Researcher: How does a small helical protein grip a surface where greasy side chains lie among charges, amides and backbone groups that would otherwise bond to water? The target is the anaerobic ribonucleoside-triphosphate reductase-activating protein from Eubacteriales.

Target sequence: MNWAEIKTNDIANGEGVRTSLFVSGCRHHCKNCFNSITWDFGYGNLFTEETMEEIFDSVDHDWINGITLLGGEPFEPENQKVLVPFLVMFREKFPNKNVWCYTGFTFEEILGTTEPKSRAATDISKEMLSLIDVLVDGPFIEDLHSITLKFRGSSNQRIIDIKKTAEQKKIVLYLE

The starting 63-residue minibinder: DKEKLLEKMMKILEKLMKEGFPPEQFKTVMEVLRKIDDLEEIEEVFLSFLKNILELKRYRRYR

A model of the two together, with the target as the first chain:
């Protein structure tokens, strides 16, 4: 997996103060995508142990609430393979910090309950979901965009509390 | 003086709010800066926040 940018002290991509990891690789190709350069899986830098250590160092402050995964598409099958081990180690080292993830897939697509079955539904996709606290799901749709939306680009997107959604067996929103 | 420095930073954020930047994040920024004792670190962290805030105006960073 490659990554395009690591943004520290980010207040725009999730609640609180975060380190945001912008991954490379996306097959959605949304019209007027904000990050179209990240569609290329080869763009940017290779994600290594040094990358992970840089992220861990960046969040090791009391005022940092956690990390955000976004950029290209974190749930592309190739990206899931790298992100799952990373998230396991992140949660072990920082059990009191949270994980936000932006995705162009829907929660239902990731779970594998849609027809046809989504490429996001892999043998590890449910494990990846379990390592995320807040999922911002759904494609960016320009006609539904408003600058007044909090932590999402268009009104079709949902801000989902993953743990509560799993416990209640229905979508529970973290924010409206 | 820490309080004078924070007052200057608050004024900069208020100016950005008048230019249309969302105000909810500014409270978070000031809450963080008040927790830091070292003046040089306060300045460094503030500049990091400011860089990120100014990038918001260019386009929406949400997917």
């Amino acid at each position: 997996m490659n990554w395009a940018e690591i943004k520290t002290n980010d207040i725009a991509n999730g609640e609180g103060v975060r380190t945001s990891l912008f991954v490379s690789g996306c097959r959605h190709h949304c019209k007027n995508c904000f990050n179209s350069i990240t569609w290329d899986f080869g763009y940017g830098n290779l994600f290594t142990e040094e990358t992970m250590e840089e992220i861990f160092d960046s969040v090791d402050h009391d005022w940092i609430n956690g990390i955000t995964l976004l950029g290209g598409e974190p749930f592309e099958p190739e990206n899931q393979k790298v992100l799952v081990p990373f998230l396991v180690m992140f949660r072990e080292k920082f059990p009191n910090k949270n994980v936000w993830c932006y995705t162009g897939f829907t929660f239902e697509e990731i779970l594998g309950t849609t027809e046809p079955k989504s490429r996001a539904a892999t043998d590890i996709s449910k494990e990846m979901l379990s390592l995320i606290d807040v999922l911002v799901d759904g494609p960016f749709i320009e006609d539904l965009h408003s600058i007044t939306l909090k932590f999402r680009g268009s009104s079709n997107q949902r801000i989902i509390d993953i743990k509560k959604t799993a416990e209640q067996k229905k979508i529970v929103l973290y924010l409206e | 003086d820490k309080e004078k420095l924070l007052e200057k930073m608050m004024k900069i954020l208020e100016k950005l709010m008048k230019e249309g930047f969302p105000p909810e994040q500014f409270k978070t920024v000031m809450e963080v800066l008040r927790k830091i004792d070292d003046l040089e670190e306060i300045e460094e962290v503030f500049l990091s926040f400011l860089k990120n805030i100014l990038e918001l105006k260019r386009y929406r960073r949400y997917r």

Modeller: Structures and outcomes here are all computed, so a prediction decides each ranking, with no assay behind it. Initially, the binder's second and third helices lie against target N9, I11, V17 and W63, while its tail reaches target F34 and Y102.

Researcher: What does I42M do in the binder's third helix?

Modeller: I42 has no stable contact with the target, and the mutant ranks about level with the start. Methionine finds no partner either, which probably explains the indifference.

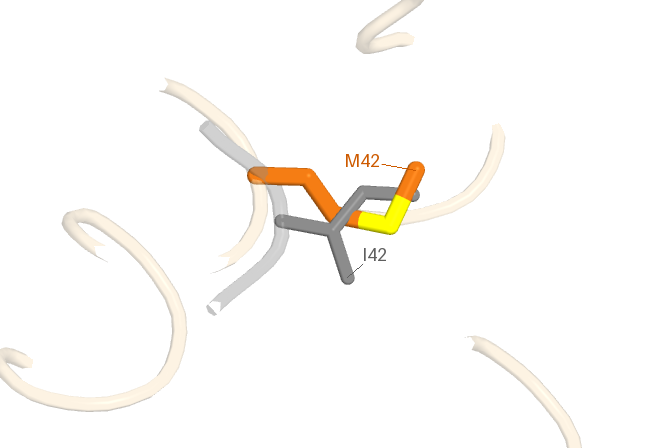
The binder's I42M change, with the old side chain gray and the new one orange; target residues, blue in close-ups, are too distant to appear here. Throughout, dashed lines are the polar contacts of just the one model drawn; only those that persist from model to model count as bonds in the text.

Researcher: What about T28V, L56Y and Y62F together?

Modeller: All three original residues make glancing contacts: T28 in the second helix with target V17, L56 in the third with target A12, and Y62 in the tail with target N13, F34 and Y102. Predicted affinity hardly moves. Y56 rests against target A12, but V28 and F62 remain peripheral, and the changes are not kept.

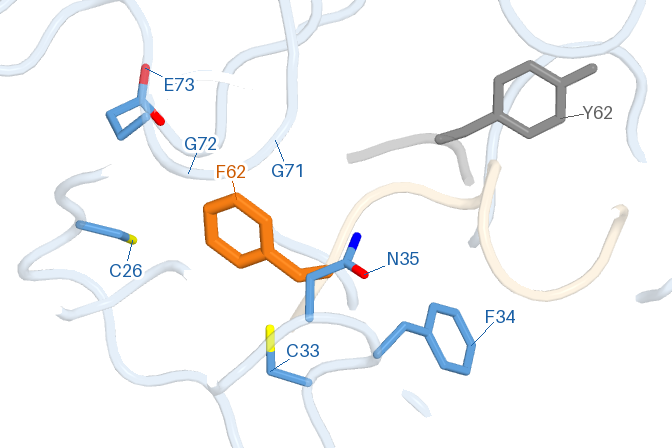
Y62F near target C33, F34, N35 and E73, with the old binder laid onto the new pose.

Researcher: And N52A with R60F?

Modeller: N52, in the third helix, lies against target K7 and hydrogen-bonds to the backbone of target T8 and N9. R60, in the tail, leans on target F34. This mutant is less likely to bind, by the model, and cannot be placed reliably. Alanine's side chain cannot make those hydrogen bonds, a plausible cause, though R60F may contribute.

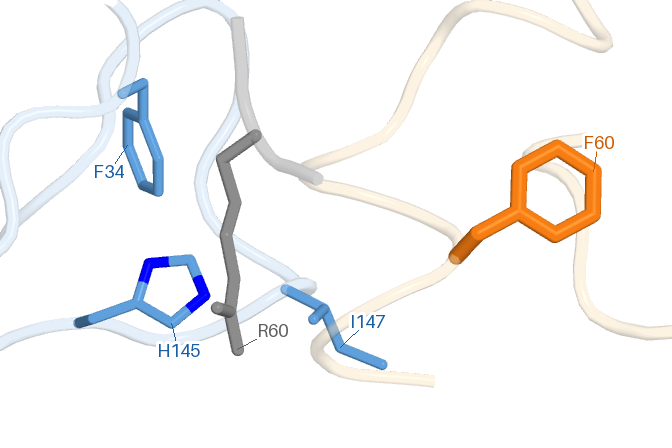
R60F near target F34, H145 and I147, with the mutant laid onto the earlier design's pose.

Researcher: How does S48M fare alone?

Modeller: S48, in the third helix, sits against target N9 and hydrogen-bonds to it. Predicted affinity falls, and the binder's placement becomes uncertain. In this arrangement the hydroxyl may be useful, or there may be too little room for methionine.

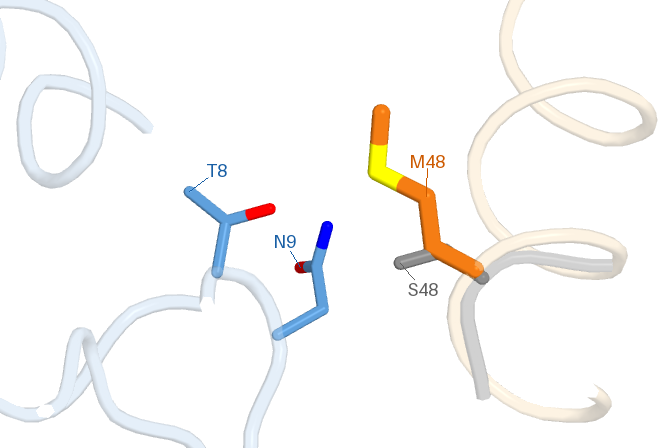
S48M beside target T8 and N9.

Researcher: Suppose the tail takes R60Y, R61V and R63V.

Modeller: R60 contacts target F34, R61 grazes target N13, N35 and L70, and R63 rests on target Y102. The ranking is essentially unchanged. None of the replacements holds a steady contact, suggesting that these arginines add little to the starting interface.

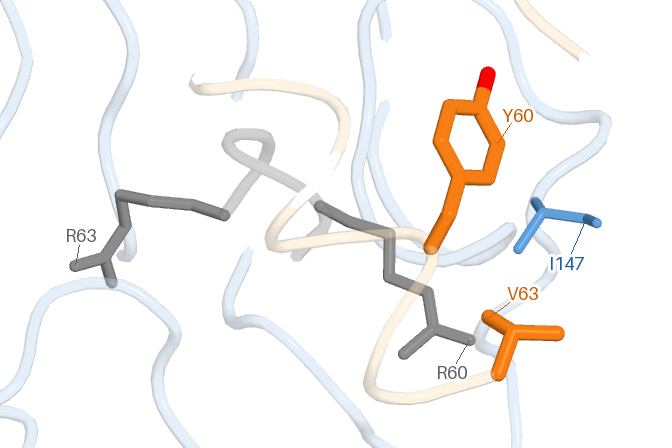
R63V and R60Y with target I147, the old binder laid onto the new pose.

Researcher: What happens with E24D in the second helix?

Modeller: E24 only brushes target K150. Predicted affinity stays about the same, although the shorter aspartate forms a salt bridge with that lysine. The attraction may only just repay the cost of drawing both charges away from water. The start remains the working design.

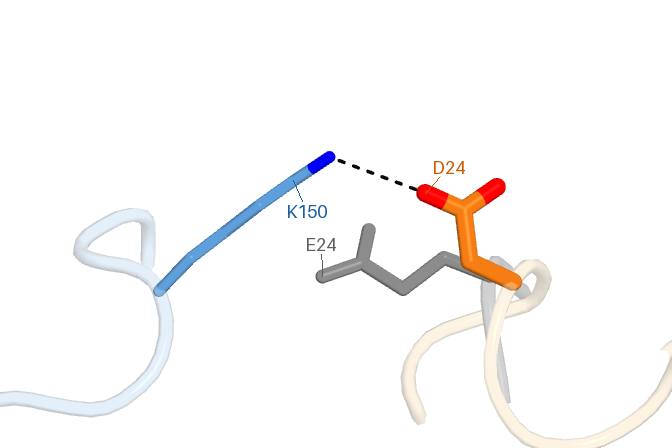
E24D beside target K150.

Researcher: And Q25M paired with N52Q?

Modeller: Q25, in the second helix, lies on target I11, while N52 contacts target K7 and bonds to the backbone of target T8 and N9. Predicted affinity rises, and this becomes the working design. M25 stays on target I11. Q52 now bonds to the backbone of target N9 and I11 and lies against D10 and I11. The pose shifts, bringing binder V29 onto target I11 and costing binder S48 its hold on target N9. Glutamine's extra reach and methionine's nonpolar surface could both help, but their effects are not separated.

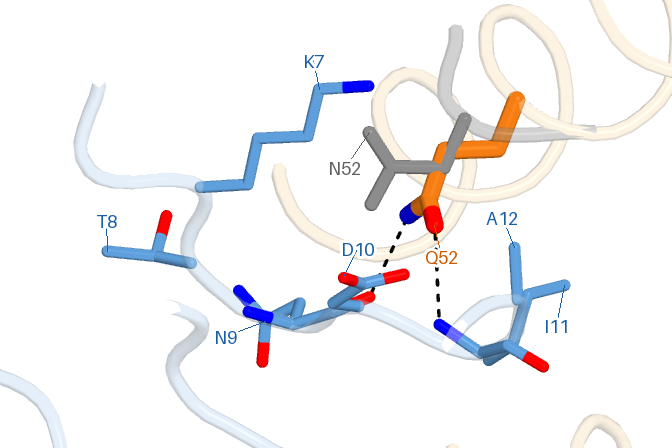
N52Q beside the target stretch from K7 to A12.

Researcher: From there, what does V32A do?

Modeller: V32, in the second helix, presses against target V17 and W63. The mutant ranks higher, so the change is carried forward. Alanine retains only the contact with W63. A smaller side chain may let the helix settle more comfortably against that bulky ring, although the contacts alone do not explain the gain.

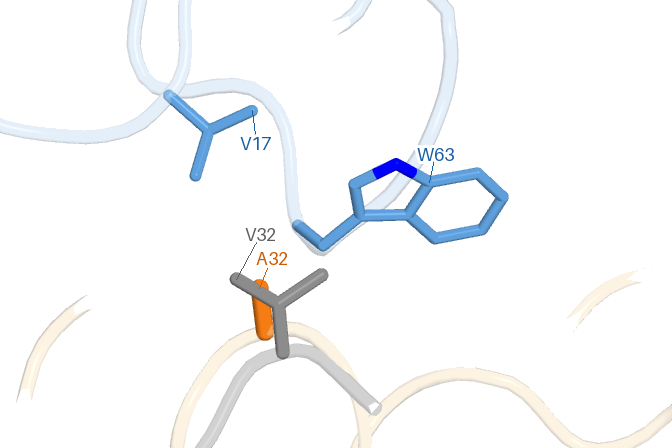
V32A beside target V17 and W63.

Researcher: What about F49L in the third helix?

Modeller: F49 spans target N9, I11 and V17. With leucine, predicted affinity is lower. The side chain no longer reaches target I11, binder A32 and E41 lose target W63, and binder Q52 loses its bond to the backbone of target N9. New contacts from binder V45 and S48 do not compensate. The broad phenyl ring seems to seat the surrounding interface, so it stays.

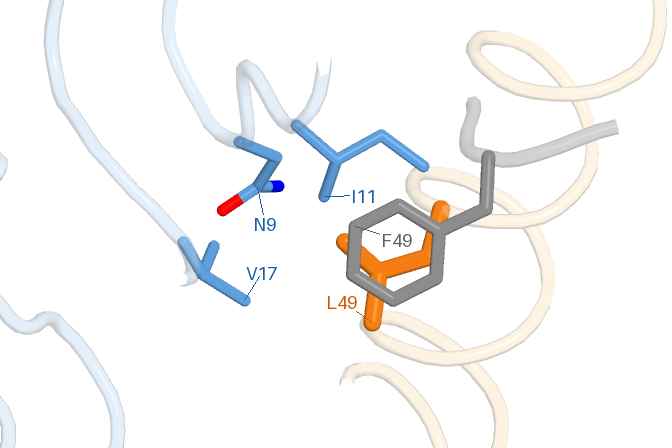
F49L among target N9, I11 and V17.

Researcher: How do A32S, K35L and E41L fare together?

Modeller: All three original residues touch target W63, from the second and third helices, and K35 also meets target D62. The mutant ranks lower. S32 and L35 keep those contacts, while L41 only skims the ring. A partly buried hydroxyl, the loss of positive charge near target D62, or looser packing could each be responsible.

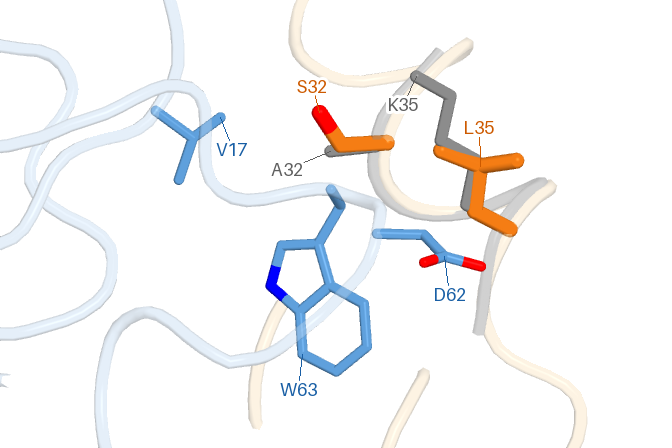
K35L and A32S near target V17, D62 and W63.

Researcher: And E24D, K35T and L56K?

Modeller: In the working design, E24 forms a salt bridge with target K150, K35 lies along target D62 and W63, and L56 covers target A12. Predicted affinity falls. D24 preserves the bridge, but T35 scarcely reaches its partners and K56 has no lasting contact, though binder V45 gains target W63. Since E24D was neutral earlier, lost packing at binder positions 35 and 56 is the likelier cause.

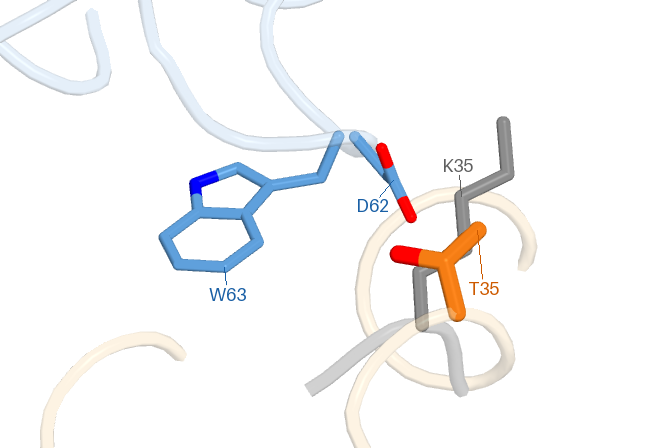
K35T beside target D62 and W63.

Researcher: What does Q52I do?

Modeller: Q52 bonds to the backbone of target N9 and I11 and rests against D10 and I11. By the model, the mutant is less likely to bind. Isoleucine touches target N9, but its side chain cannot hydrogen-bond. Binder S48 regains its bond to that residue without making up the loss. This single change suggests that the amide's backbone bonds matter.

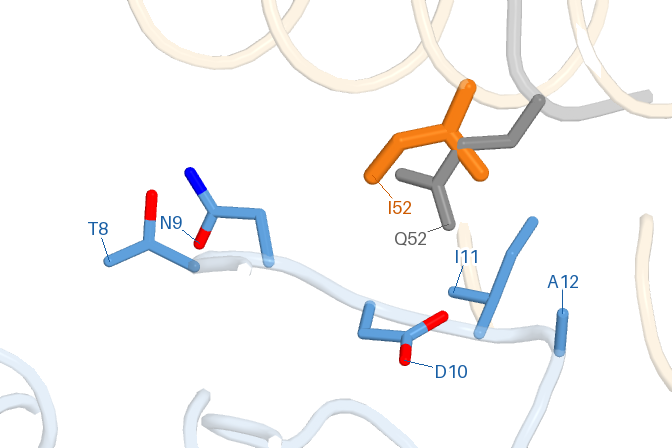
Q52I beside the target stretch from T8 to A12.

Researcher: What about A32V with I36H?

Modeller: A32 and I36, the latter in the loop after the second helix, both sit against target W63. Predicted affinity falls sharply. Both replacements still touch the ring, but binder E41 loses it and binder F49 loses target V17. Valine already ranked below alanine here, and a more polar histidine may disturb the fit further.

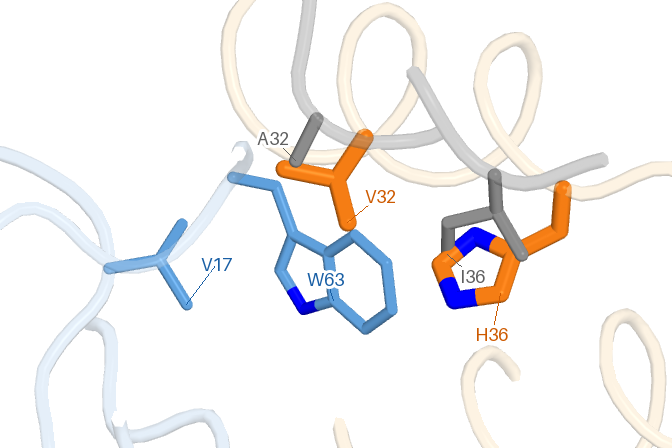
A32V and I36H near target V17 and W63.

Researcher: And K15E, M25L and I53F?

Modeller: K15, in the first helix, has no regular target partner. M25 lies on target I11, which I53 grazes from the third helix. The mutant ranks about the same and is not kept. L25 touches target I11 only lightly, while E15 and F53 make no stable contact, so this edge appears to tolerate some variation.

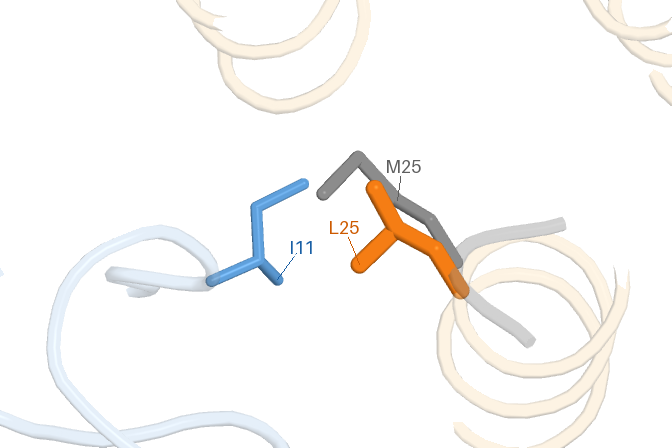
M25L beside target I11.

Researcher: How about A32W, I36F and R63V?

Modeller: A32 and I36 contact target W63, and R63 now rests on target F34. This mutant ranks far lower, with no dependable pose from which to read contacts. Crowding target W63 with two aromatic side chains is a reasonable guess, consistent with alanine outranking valine at binder position 32, but the tail change may also matter.

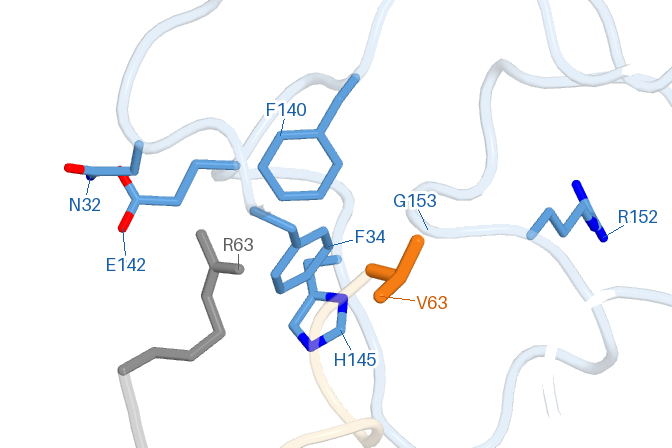
R63V near target F34, F140, R152 and G153, with the mutant laid onto the earlier design's pose.

Researcher: What happens with P22D, M25L and S48M?

Modeller: P22, in the loop before the second helix, has no steady partner. M25 lies on target I11, and S48 now only brushes target T8 and N9. Predicted affinity is higher, and all three changes enter the working design. D22 takes over the salt bridge to target K150 from binder E24, L25 contacts target I11, and M48 lies against target N9.

S48M alone ranked lower when serine still hydrogen-bonded to target N9. With that bond already gone in the shifted pose, methionine may add packing at little cost, though no single change can be credited.

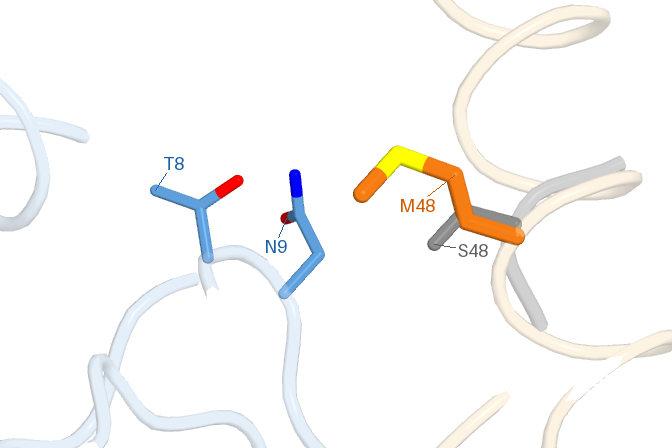
S48M beside target T8 and N9.

Researcher: And E14R with Y62Q?

Modeller: E14, in the first helix, makes no stable contact, whereas Y62 now nestles against target L149, K150, F151 and R152. Predicted affinity is about unchanged, so the working design stands. Neither new residue holds on to the target, suggesting that the tyrosine contributes less than its contacts imply.

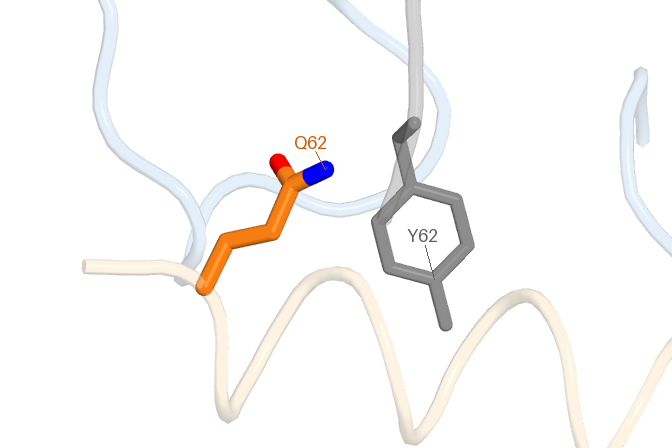
Y62Q, with the old binder laid onto the new pose and no target residue near enough to be drawn.

Researcher: Which design ranks highest overall?

Modeller: The one carrying P22D, Q25L by way of methionine, V32A, S48M and N52Q. Its predicted affinity is far higher than the start's, and its interface is modelled with confidence.

Final sequence: DKEKLLEKMMKILEKLMKEGFDPELFKTVMEALRKIDDLEEIEEVFLMFLKQILELKRYRRYR

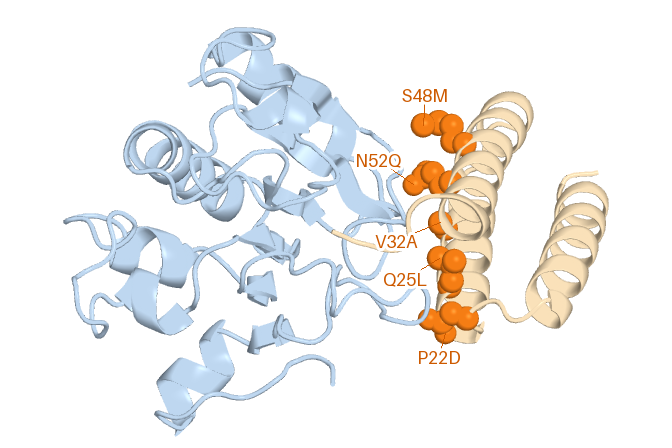
The whole final complex, with the target pale blue, the binder pale orange and side chains that differ from the start as orange spheres.

Researcher: What does this target want from a binder?

Modeller: The predictions favor hydrogen bonds to its backbone, surrounded by well-fitted nonpolar packing. Single changes give the clearest evidence: glutamine at binder position 52 to reach the backbone of target N9 and I11, phenylalanine at 49 to span target N9, I11 and V17, and a small alanine at 32 against target W63.

Combined changes lend weaker support to binder I36, K35 and E41 around target W63, and binder L56 on target A12. The same goes for binder leucine or methionine at 25 on target I11, aspartate at 22 near target K150, and methionine at 48 once the pose suits it.

The predictions argue against adding bulk at binder positions 32 and 36, shrinking 49, or removing the amide at 52. Several tail contacts can be lost with little predicted effect, so touching the target does not by itself make a residue important.